Q: What surface of bacterial fluoroacetyl-CoA thioesterase does this minibinder cover?

The target sequence is MITQNLQWNSGVLKVGLSKTVQKTITEAQTLVFGRGALKELLATPSLTALMIEAAISTVDPVLPEGYVTIGKSSSVSYQNPTMIGMTVTVTAALAEIDKNRLVFEITAFDELGQIARGKHERIIVDAAAFMQKAHRRCDPVKNILK

The starting binder is SRFRRRLRAAERYTSRVARSPRSGTPAYAVARDLLQTLLRMVLRGEEPERNLRFLEAAARTFREEGIGSPEDR

Structure prediction before any mutation:
């Protein structure tokens, strides 16, 4: 386990580190199921993606070379709908550091007020080691399938 | 002007949040970063009326949550 001897809560990487991203909503951020009745609304998957982007932008640039974060969990509590043409502003703030586990508090606003809150967990990993592990897991299946 | 009065009020609230003894908590960190980012956009002339409306909406929400209360002076 690589986590026991690493201290990540130091220097720039500390509780309270934050980042804001902004995006104007277009058709690409809507999701229509069935009859298309909600086609003008910002879809939850698109909002979740913006929240994850904010969290990654907060932490990954300040990690030592060779380290990145991977997603562990996401939750979104949707408070108000927003629509095509509105601009969404998402802020993620680092709320907890537990060894290599990071917890973010995330908020989203449009021009009229708050539209969502979220929590997101990420794990700091050695990128090369993580990819090697992923290949060990997946490559045998690809080769067996002929 | 009306725009300048709104801007000064936004600047004062943003500063109060940023200087709060609670500024290191997650709730205050979120509020500070959002408010400062929007304020920077307004001051740089990036969609200033629109982003000032954003800032005012965010400030209203944060005030309702107790962020930037008189204890933060």
């Amino acid at each position: 386990m690589i986590t026991q001897n690493l201290q990540w809560n130091s220097g720039v990487l500390k509780v309270g580190l934050s980042k804001t991203v902004q995006k104007t909503i277009t058709e690409a951020q809507t999701l229509v199921f069935g009859r298309g009745a909600l086609k003008e609304l910002l879809a939850t998957p698109s909002l979740t993606a913006l929240m994850i982007e904010a969290a990654i932008s907060t932490v990954d640039p300040v990690l030592p070379e060779g380290y990145v974060t991977i997603g562990k969990s996401s939750s979104v509590s949707y408070q108000n709908p927003t629509m095509i043409g509105m601009t969404v502003t998402v802020t993620a703030a680092l709320a907890e550091i537990d060894k290599n586990r990071l917890v973010f508090e995330i908020t989203a606003f449009d021009e009229l007020g708050q539209i969502a809150r979220g929590k997101h967990e990420r794990i700091i990993v050695d990128a090369a080691a993580f990819m090697q592990k992923a290949h060990r897991r997946c490559d045998p299946v690809k080769n067996i399938l002929k | 002007s009306r725009f300048r009065r709104r801007l000064r009020a936004a600047e004062r609230y943003t500063s109060r949040v940023a200087r709060s003894p609670r500024s290191g908590t997650p709730a205050y960190a979120v509020a500070r970063d959002l408010l400062q980012t929007l304020l920077r956009m307004v001051l740089r002339g990036e969609e200033p009326e629109r982003n000032l409306r954003f800032l005012e909406a965010a400030a209203r929400t944060f005030r309702e949550e107790g962020i930037g209360s008189p204890e933060d002076r």

A: It covers a face made mostly of β-strands. The binder's second helix crosses target Ser18, Thr20, Thr89 and Thr91, and its third lies over Thr87, Phe109 and Glu111. All structures and outcomes here are computed, not measured. Each mutant is compared with the template, the best binder so far.

Q: Binder Val30 rests on target Thr91, Ala93 and Thr107. What's the predicted effect of V30I on binding?

A: Positive. Ile30 keeps those contacts and reaches Glu105, while binder Ala57 settles against target Leu112. The added contact may explain the gain. This mutant becomes the template.

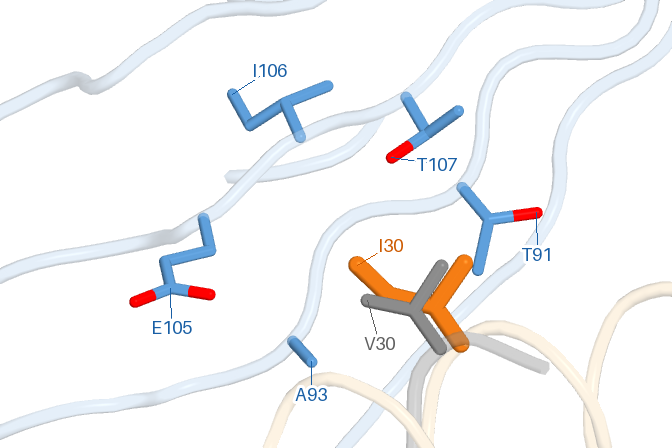
V30I near target Thr91, Ala93, Glu105 and Thr107, with the old side chain gray, the new orange and the target blue. These views use one predicted model apiece and draw its polar contacts as dashes; some don't hold up in repeat predictions, and the text doesn't count them.

Q: Binder Asp33 hydrogen-bonds to target Ser18 and to Thr20's side chain and backbone. What does D33L do to the strength of the complex?

A: It greatly weakens it in the prediction, leaving no reliable docked arrangement. Leucine is similar in size but cannot accept hydrogen bonds, so it probably strands those polar partners.

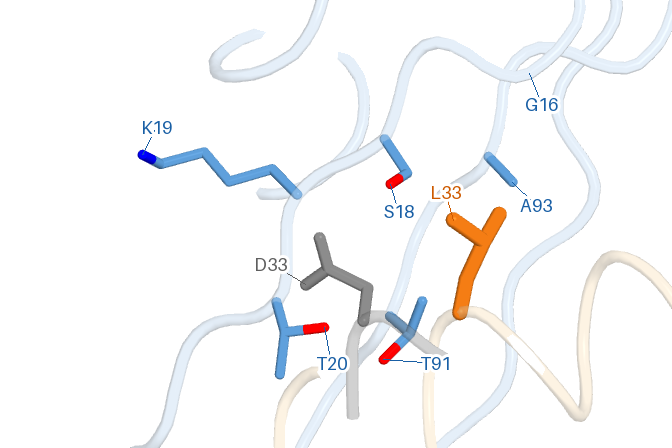
D33L beside target Ser18, Lys19 and Thr20.

Q: Besides Asp33's bonds, binder Phe54 covers target Thr87 to Thr89 and Phe109 to Glu111, and Glu65 pairs with target Arg117. Does D33R+F54Q+E65D make the association less stable?

A: Yes, it is predicted to be less stable. Arg33 bonds to Ser18 but not Thr20, Gln54 trades some packing for hydrogen bonds to Thr87 and Thr89, and the shorter Asp65 loses the salt bridge. Any of these could contribute.

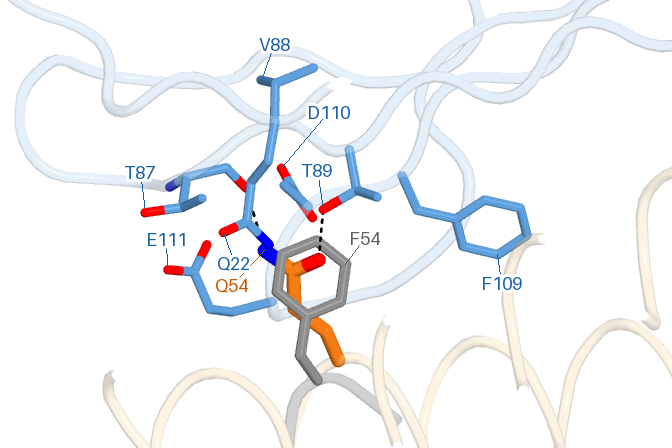
F54Q among target Thr87, Thr89, Asp110 and Glu111.

Q: Binder Glu47, in a loop, has no lasting target contact. What's the effect of E47Q?

A: Neutral, as predicted. Gln47 makes none either, so this charge seems to matter little. The template stays.

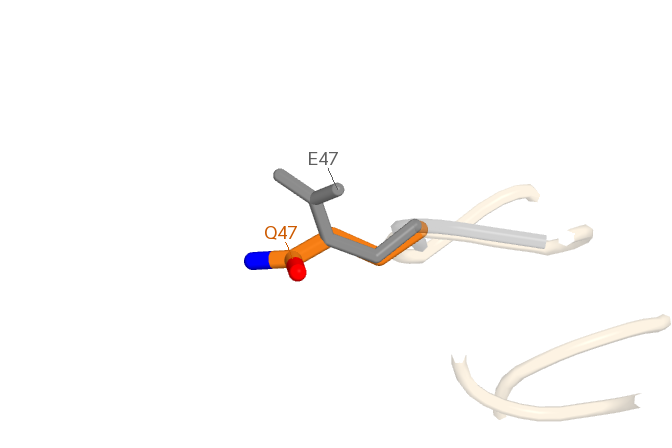
E47Q, with no target residue near enough to draw.

Q: Binder Gly24 grazes target Val15 and Gly16, Ala57 touches Leu112, and Ala58 touches Phe109. What does G24P+A57V+A58L do to the complex?

A: It weakens the modelled complex. Pro24 and Val57 only brush the target, Leu58 stays on Phe109, and Glu65's salt bridge disappears. Larger side chains may displace the third helix, though the loop proline could also contribute.

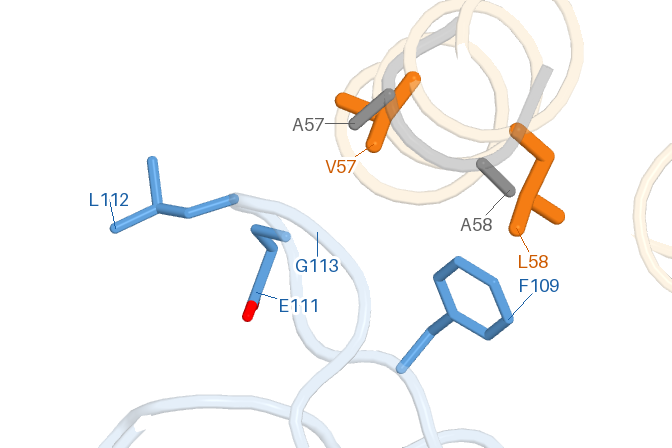
A57V and A58L near target Phe109 and Leu112.

Q: Binder Leu38 lightly touches target Gln22 and Thr89. Does changing it along with Gly24 and Asp33, in G24E+D33A+L38M, destabilize the association?

A: Yes, predicted stability falls. Met38 packs against Thr89, but Glu24 finds no partner, Ala33 makes no hydrogen bonds, and binder Ala29, Leu34 and Ala57 lose contacts. Removing the aspartate is a plausible cause, though it isn't isolated here.

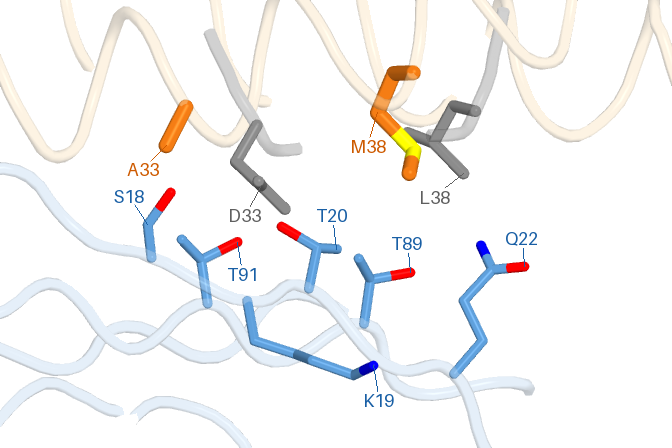
D33A and L38M facing target Ser18, Thr20 and Thr89.

Q: Binder Arg32 hydrogen-bonds to target Ser18. What's the effect of R32Q on binding?

A: Negative, by prediction. Gln32 has no steady partner, and Ala57 leaves target Leu112. Glutamine can form hydrogen bonds but probably lacks the reach here.

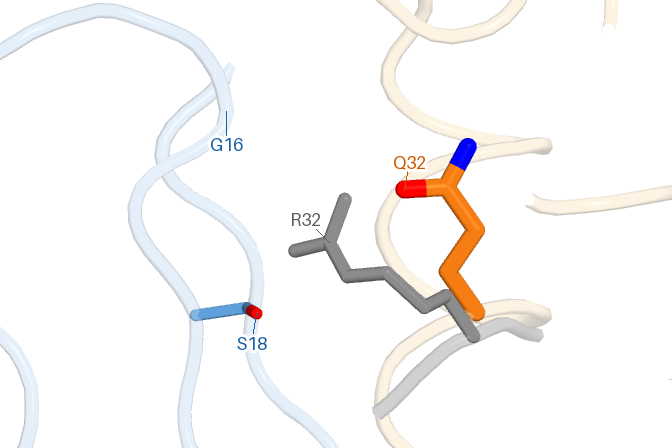
R32Q near target Gly16 and Ser18.

Q: Binder Ala58 sits against target Phe109. What does A58M do to the strength of the complex?

A: It sharply weakens the predicted complex, and the binder cannot be placed with confidence. The space over that ring probably fits a methyl group and little more.

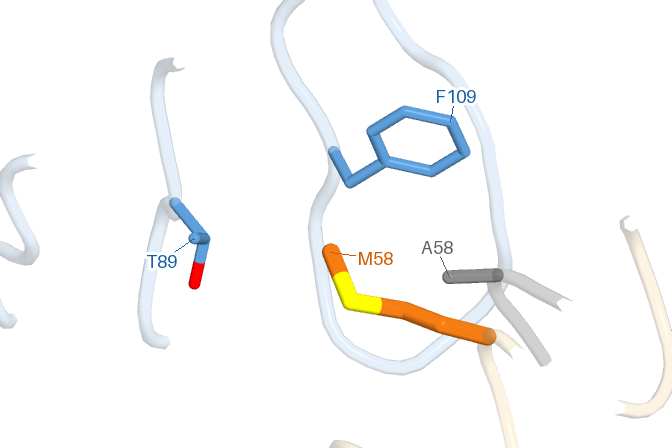
A58M beside target Thr89 and Phe109.

Q: Binder Met41 lies against target Gln22. Does M41I make the association less stable?

A: Yes, in the model. Ile41 only skims Gln22, and contacts shift elsewhere, with Asp33 losing its packing on target Thr91. A shorter, branched side chain seems less able to span the gap.

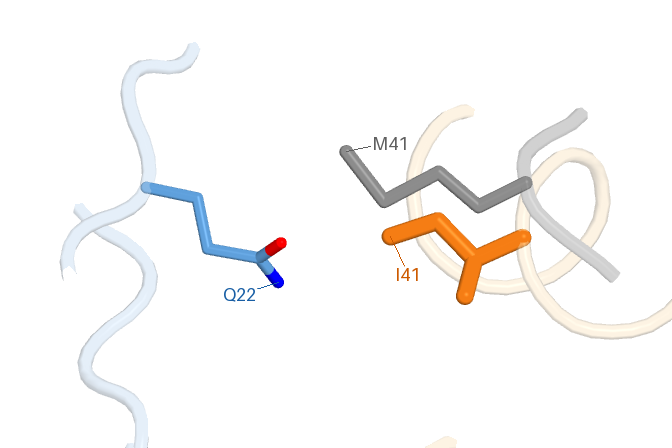
M41I next to target Gln22.

Q: Binder Ile30 contacts target Thr91, Ala93, Glu105 and Thr107. What's the effect of I30P?

A: Strongly negative in the prediction, with no dependable placement. Proline lacks the backbone NH that a helix uses for hydrogen bonding, so it probably distorts the helix carrying Arg32 and Asp33.

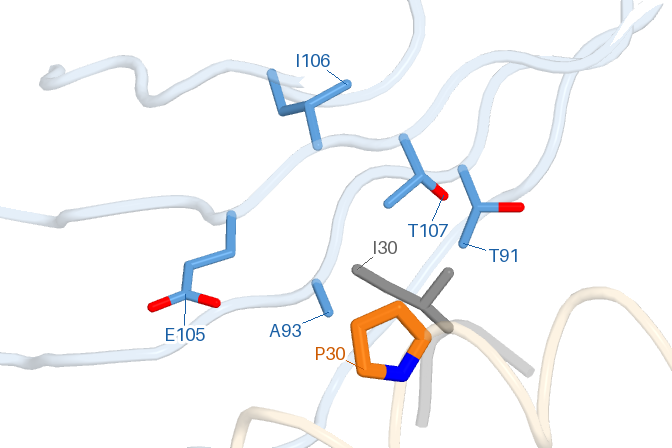
I30P near target Thr91, Ala93 and Thr107.

Q: Binder Arg50 bonds to target Thr87 and leans on Glu111, partners it shares with Phe54. With Asp33 changed too, what does D33W+R50Q+F54Y do to the complex?

A: It is expected to weaken it greatly, and no convincing binding mode emerges. Replacing Asp33's carboxylate with a bulky ring could be enough, given D33L, but the three mutations cannot be separated.

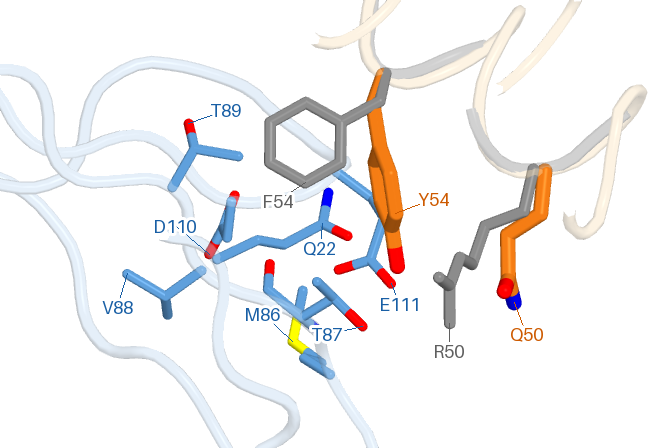
F54Y and R50Q laid onto the template's pose, near target Thr87 and Glu111.

Q: Binder Ala29 touches target Gly16, Ile30 covers the patch around Thr91, and Arg63 has no steady partner. Does A29L+I30A+R63T destabilize the association?

A: Yes, computed stability drops. Leu29 still meets Gly16, Ala30 hardly reaches its patch, Thr63 makes no lasting contact, and Ala57 leaves target Leu112. The contacts don't reveal which mutation is responsible.

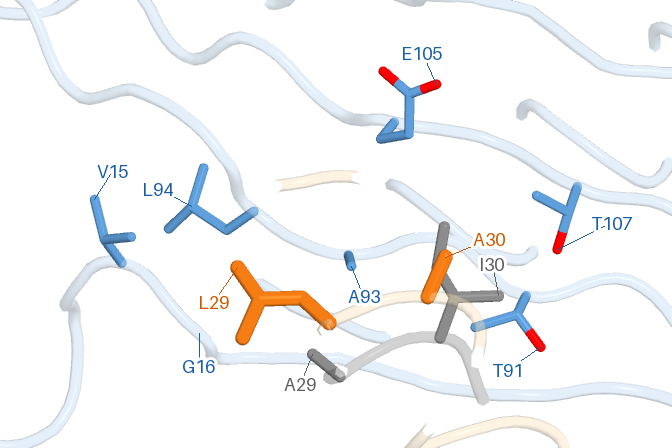
I30A and A29L near target Gly16, Thr91 and Ala93.

Q: Binder Ser23 and Glu47 lack steady partners, while Phe54 spreads over target Thr87 to Thr89 and Phe109 to Glu111. What's the effect of S23A+E47Q+F54I?

A: Strongly positive, as predicted, and this becomes the template. Ala23 and Gln47 remain unengaged, and Ile54 touches just Thr87, Asp110 and Glu111. Binder Leu38 now packs against target Thr89, and Arg50 gains a bond to Gly85's backbone. The smaller residue at 54 may let its neighbours seat better, but F54I is not tested alone.

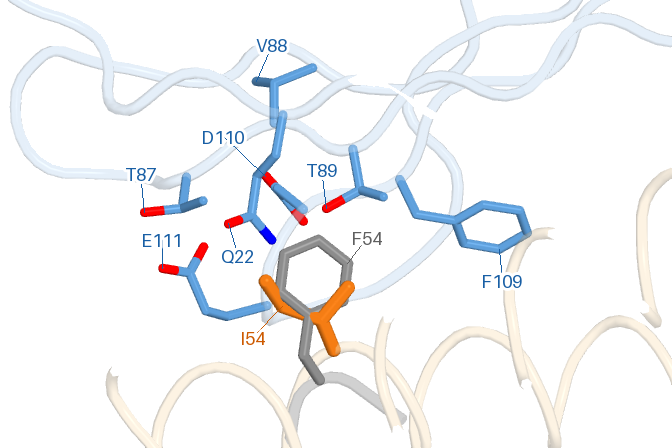
F54I among target Thr87, Asp110 and Glu111.

Q: Binder Arg50 now bonds to target Gly85 and Thr87 and forms a salt bridge with Glu111. What does R50H do to the complex?

A: It weakens the modelled complex. His50 hydrogen-bonds to Thr87 and Glu111 but loses the salt bridge and the Gly85 bond, probably because it is shorter and mostly uncharged.

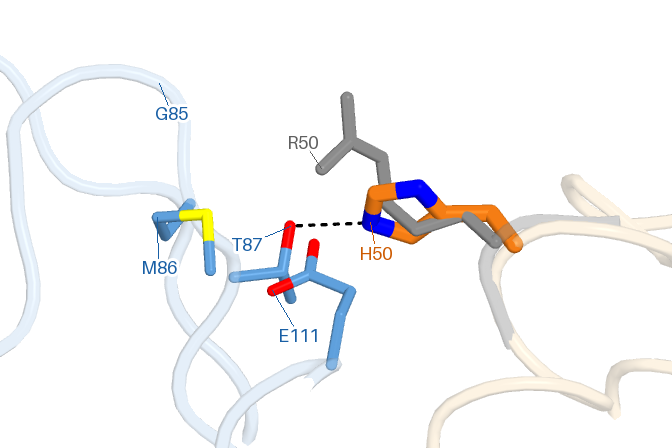
R50H near target Gly85, Thr87 and Glu111.

Q: Binder Ile30 still covers target Thr91, Ala93, Glu105 and Thr107. Does I30G make the association less stable?

A: No, predicted stability is about the same. Gly30 makes only faint contact, Arg32 and Asp33 lose their bonds to target Ser18, and binder Pro26 gains Val15. The contacts don't explain this tolerance, but bulk at 30 appears dispensable in this template. Ile30 stays.

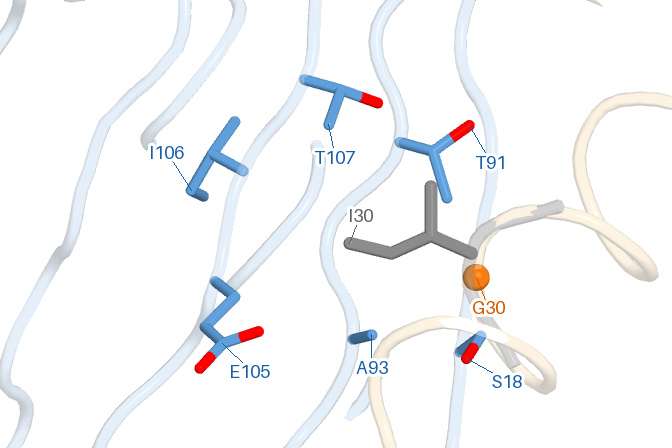
I30G near target Ser18, Thr91 and Ala93.

Q: Binder Leu38 rests on target Thr89. What's the effect of L38Y on binding?

A: Strongly negative in the model. Tyr38 reaches Thr20 and hydrogen-bonds to Gln22 and Thr89, yet binder Met41, Arg50 and Ile54 each lose packing. The ring likely makes its own contacts by crowding out its neighbours.

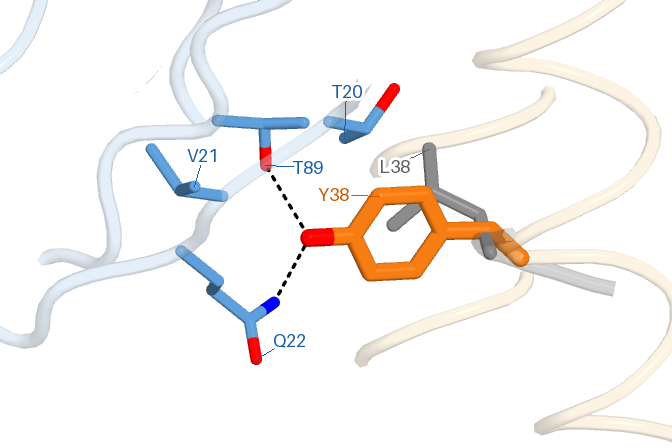
L38Y beside target Thr20, Gln22 and Thr89.

Q: Binder Thr61 touches target Phe109. With Ala29 on Gly16 and Ile30 on its patch, what does A29L+I30T+T61Y do to the complex?

A: It greatly weakens the predicted complex. Leu29 keeps Gly16, Thr30 loses Ala93, Tyr61 adds a bond to Gln114, and Arg32's bond to Ser18 goes. Both mutants containing Leu29 fare worse, hinting at crowding, but neither isolates it.

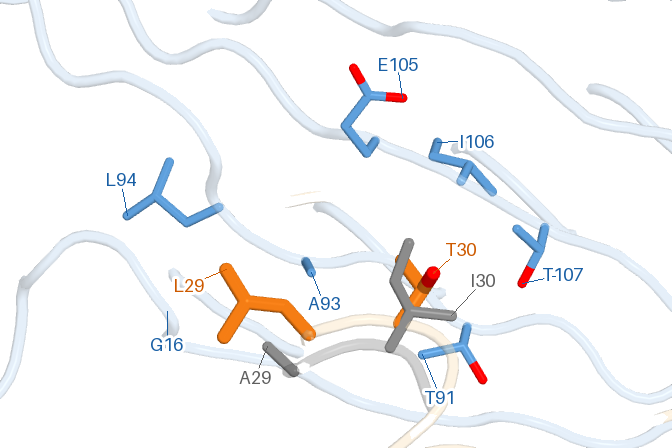
I30T and A29L near target Gly16, Thr91 and Thr107.

Q: Binder Ala29 lies against target Gly16. Does A29S destabilize the association?

A: No, computed stability is about the same. Ser29 keeps the contact and bonds to Gly16's backbone, perhaps only making up for the water its hydroxyl gives up. The template is unchanged.

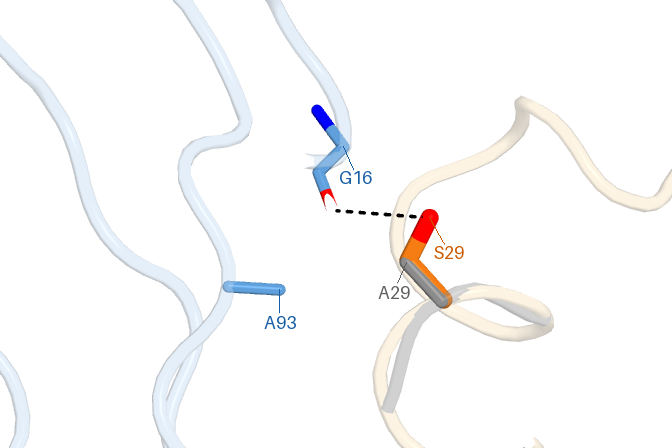
A29S near target Gly16 and Ala93.

Q: Binder Arg50 links target Gly85, Thr87 and Glu111, Ala57 skims Phe109 to Gly113, and Ala58 meets Phe109. What's the effect of R50K+A57F+A58H?

A: Strongly negative by prediction, with no trustworthy docked structure. Lysine keeps the charge but offers fewer hydrogen-bonding options, and two rings enter a probably tight space. Their separate contributions are unknown.

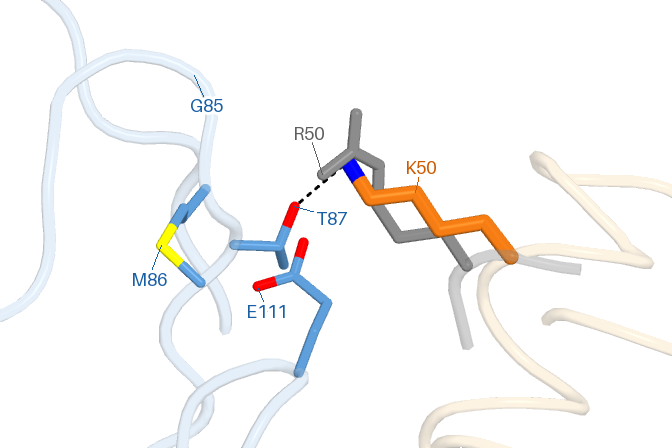
R50K near target Gly85, Thr87 and Glu111.

Q: Which design is best overall?

A: The one carrying S23A+V30I+E47Q+F54I, predicted to bind far better than the starting binder.

Its sequence is SRFRRRLRAAERYTSRVARSPRAGTPAYAIARDLLQTLLRMVLRGEQPERNLRILEAAARTFREEGIGSPEDR

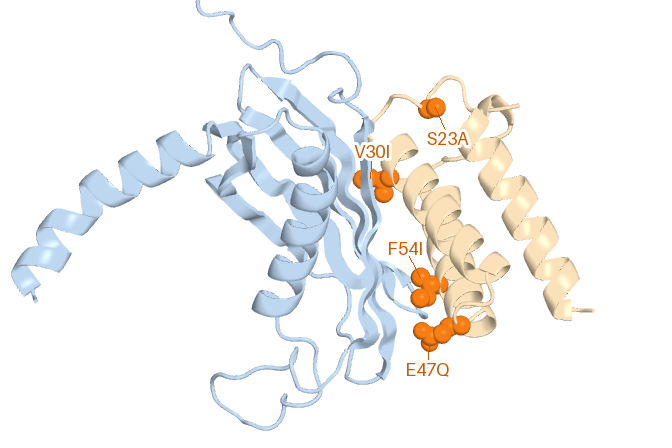
The final complex, with the target pale blue, the binder pale orange and the changed side chains as orange spheres.

Q: What does this target want from a binder?

A: The predictions favor polar anchors on both helices. On the second, Asp33 bonds to target Ser18 and Thr20, helped by Arg32 at Ser18. On the third, the long, positive Arg50 joins target Gly85, Thr87 and Glu111, while Glu65 pairs with Arg117.

Between them, they favor closely fitted nonpolar side chains: leucine at binder position 38 over target Thr89, methionine at 41 reaching Gln22, and a small alanine at 58 against Phe109. Isoleucine at 54 belongs to the best combination, though its own share is uncertain. Isoleucine suits 30 without being essential, and 29 accepts alanine or serine.

They disfavor replacing Asp33, shortening Arg32, Met41 or Arg50, putting proline at 30, and adding bulk at 38 or 58. On this surface, an extra hydrogen bond does not promise better predicted binding, especially when it costs neighbouring residues their fit.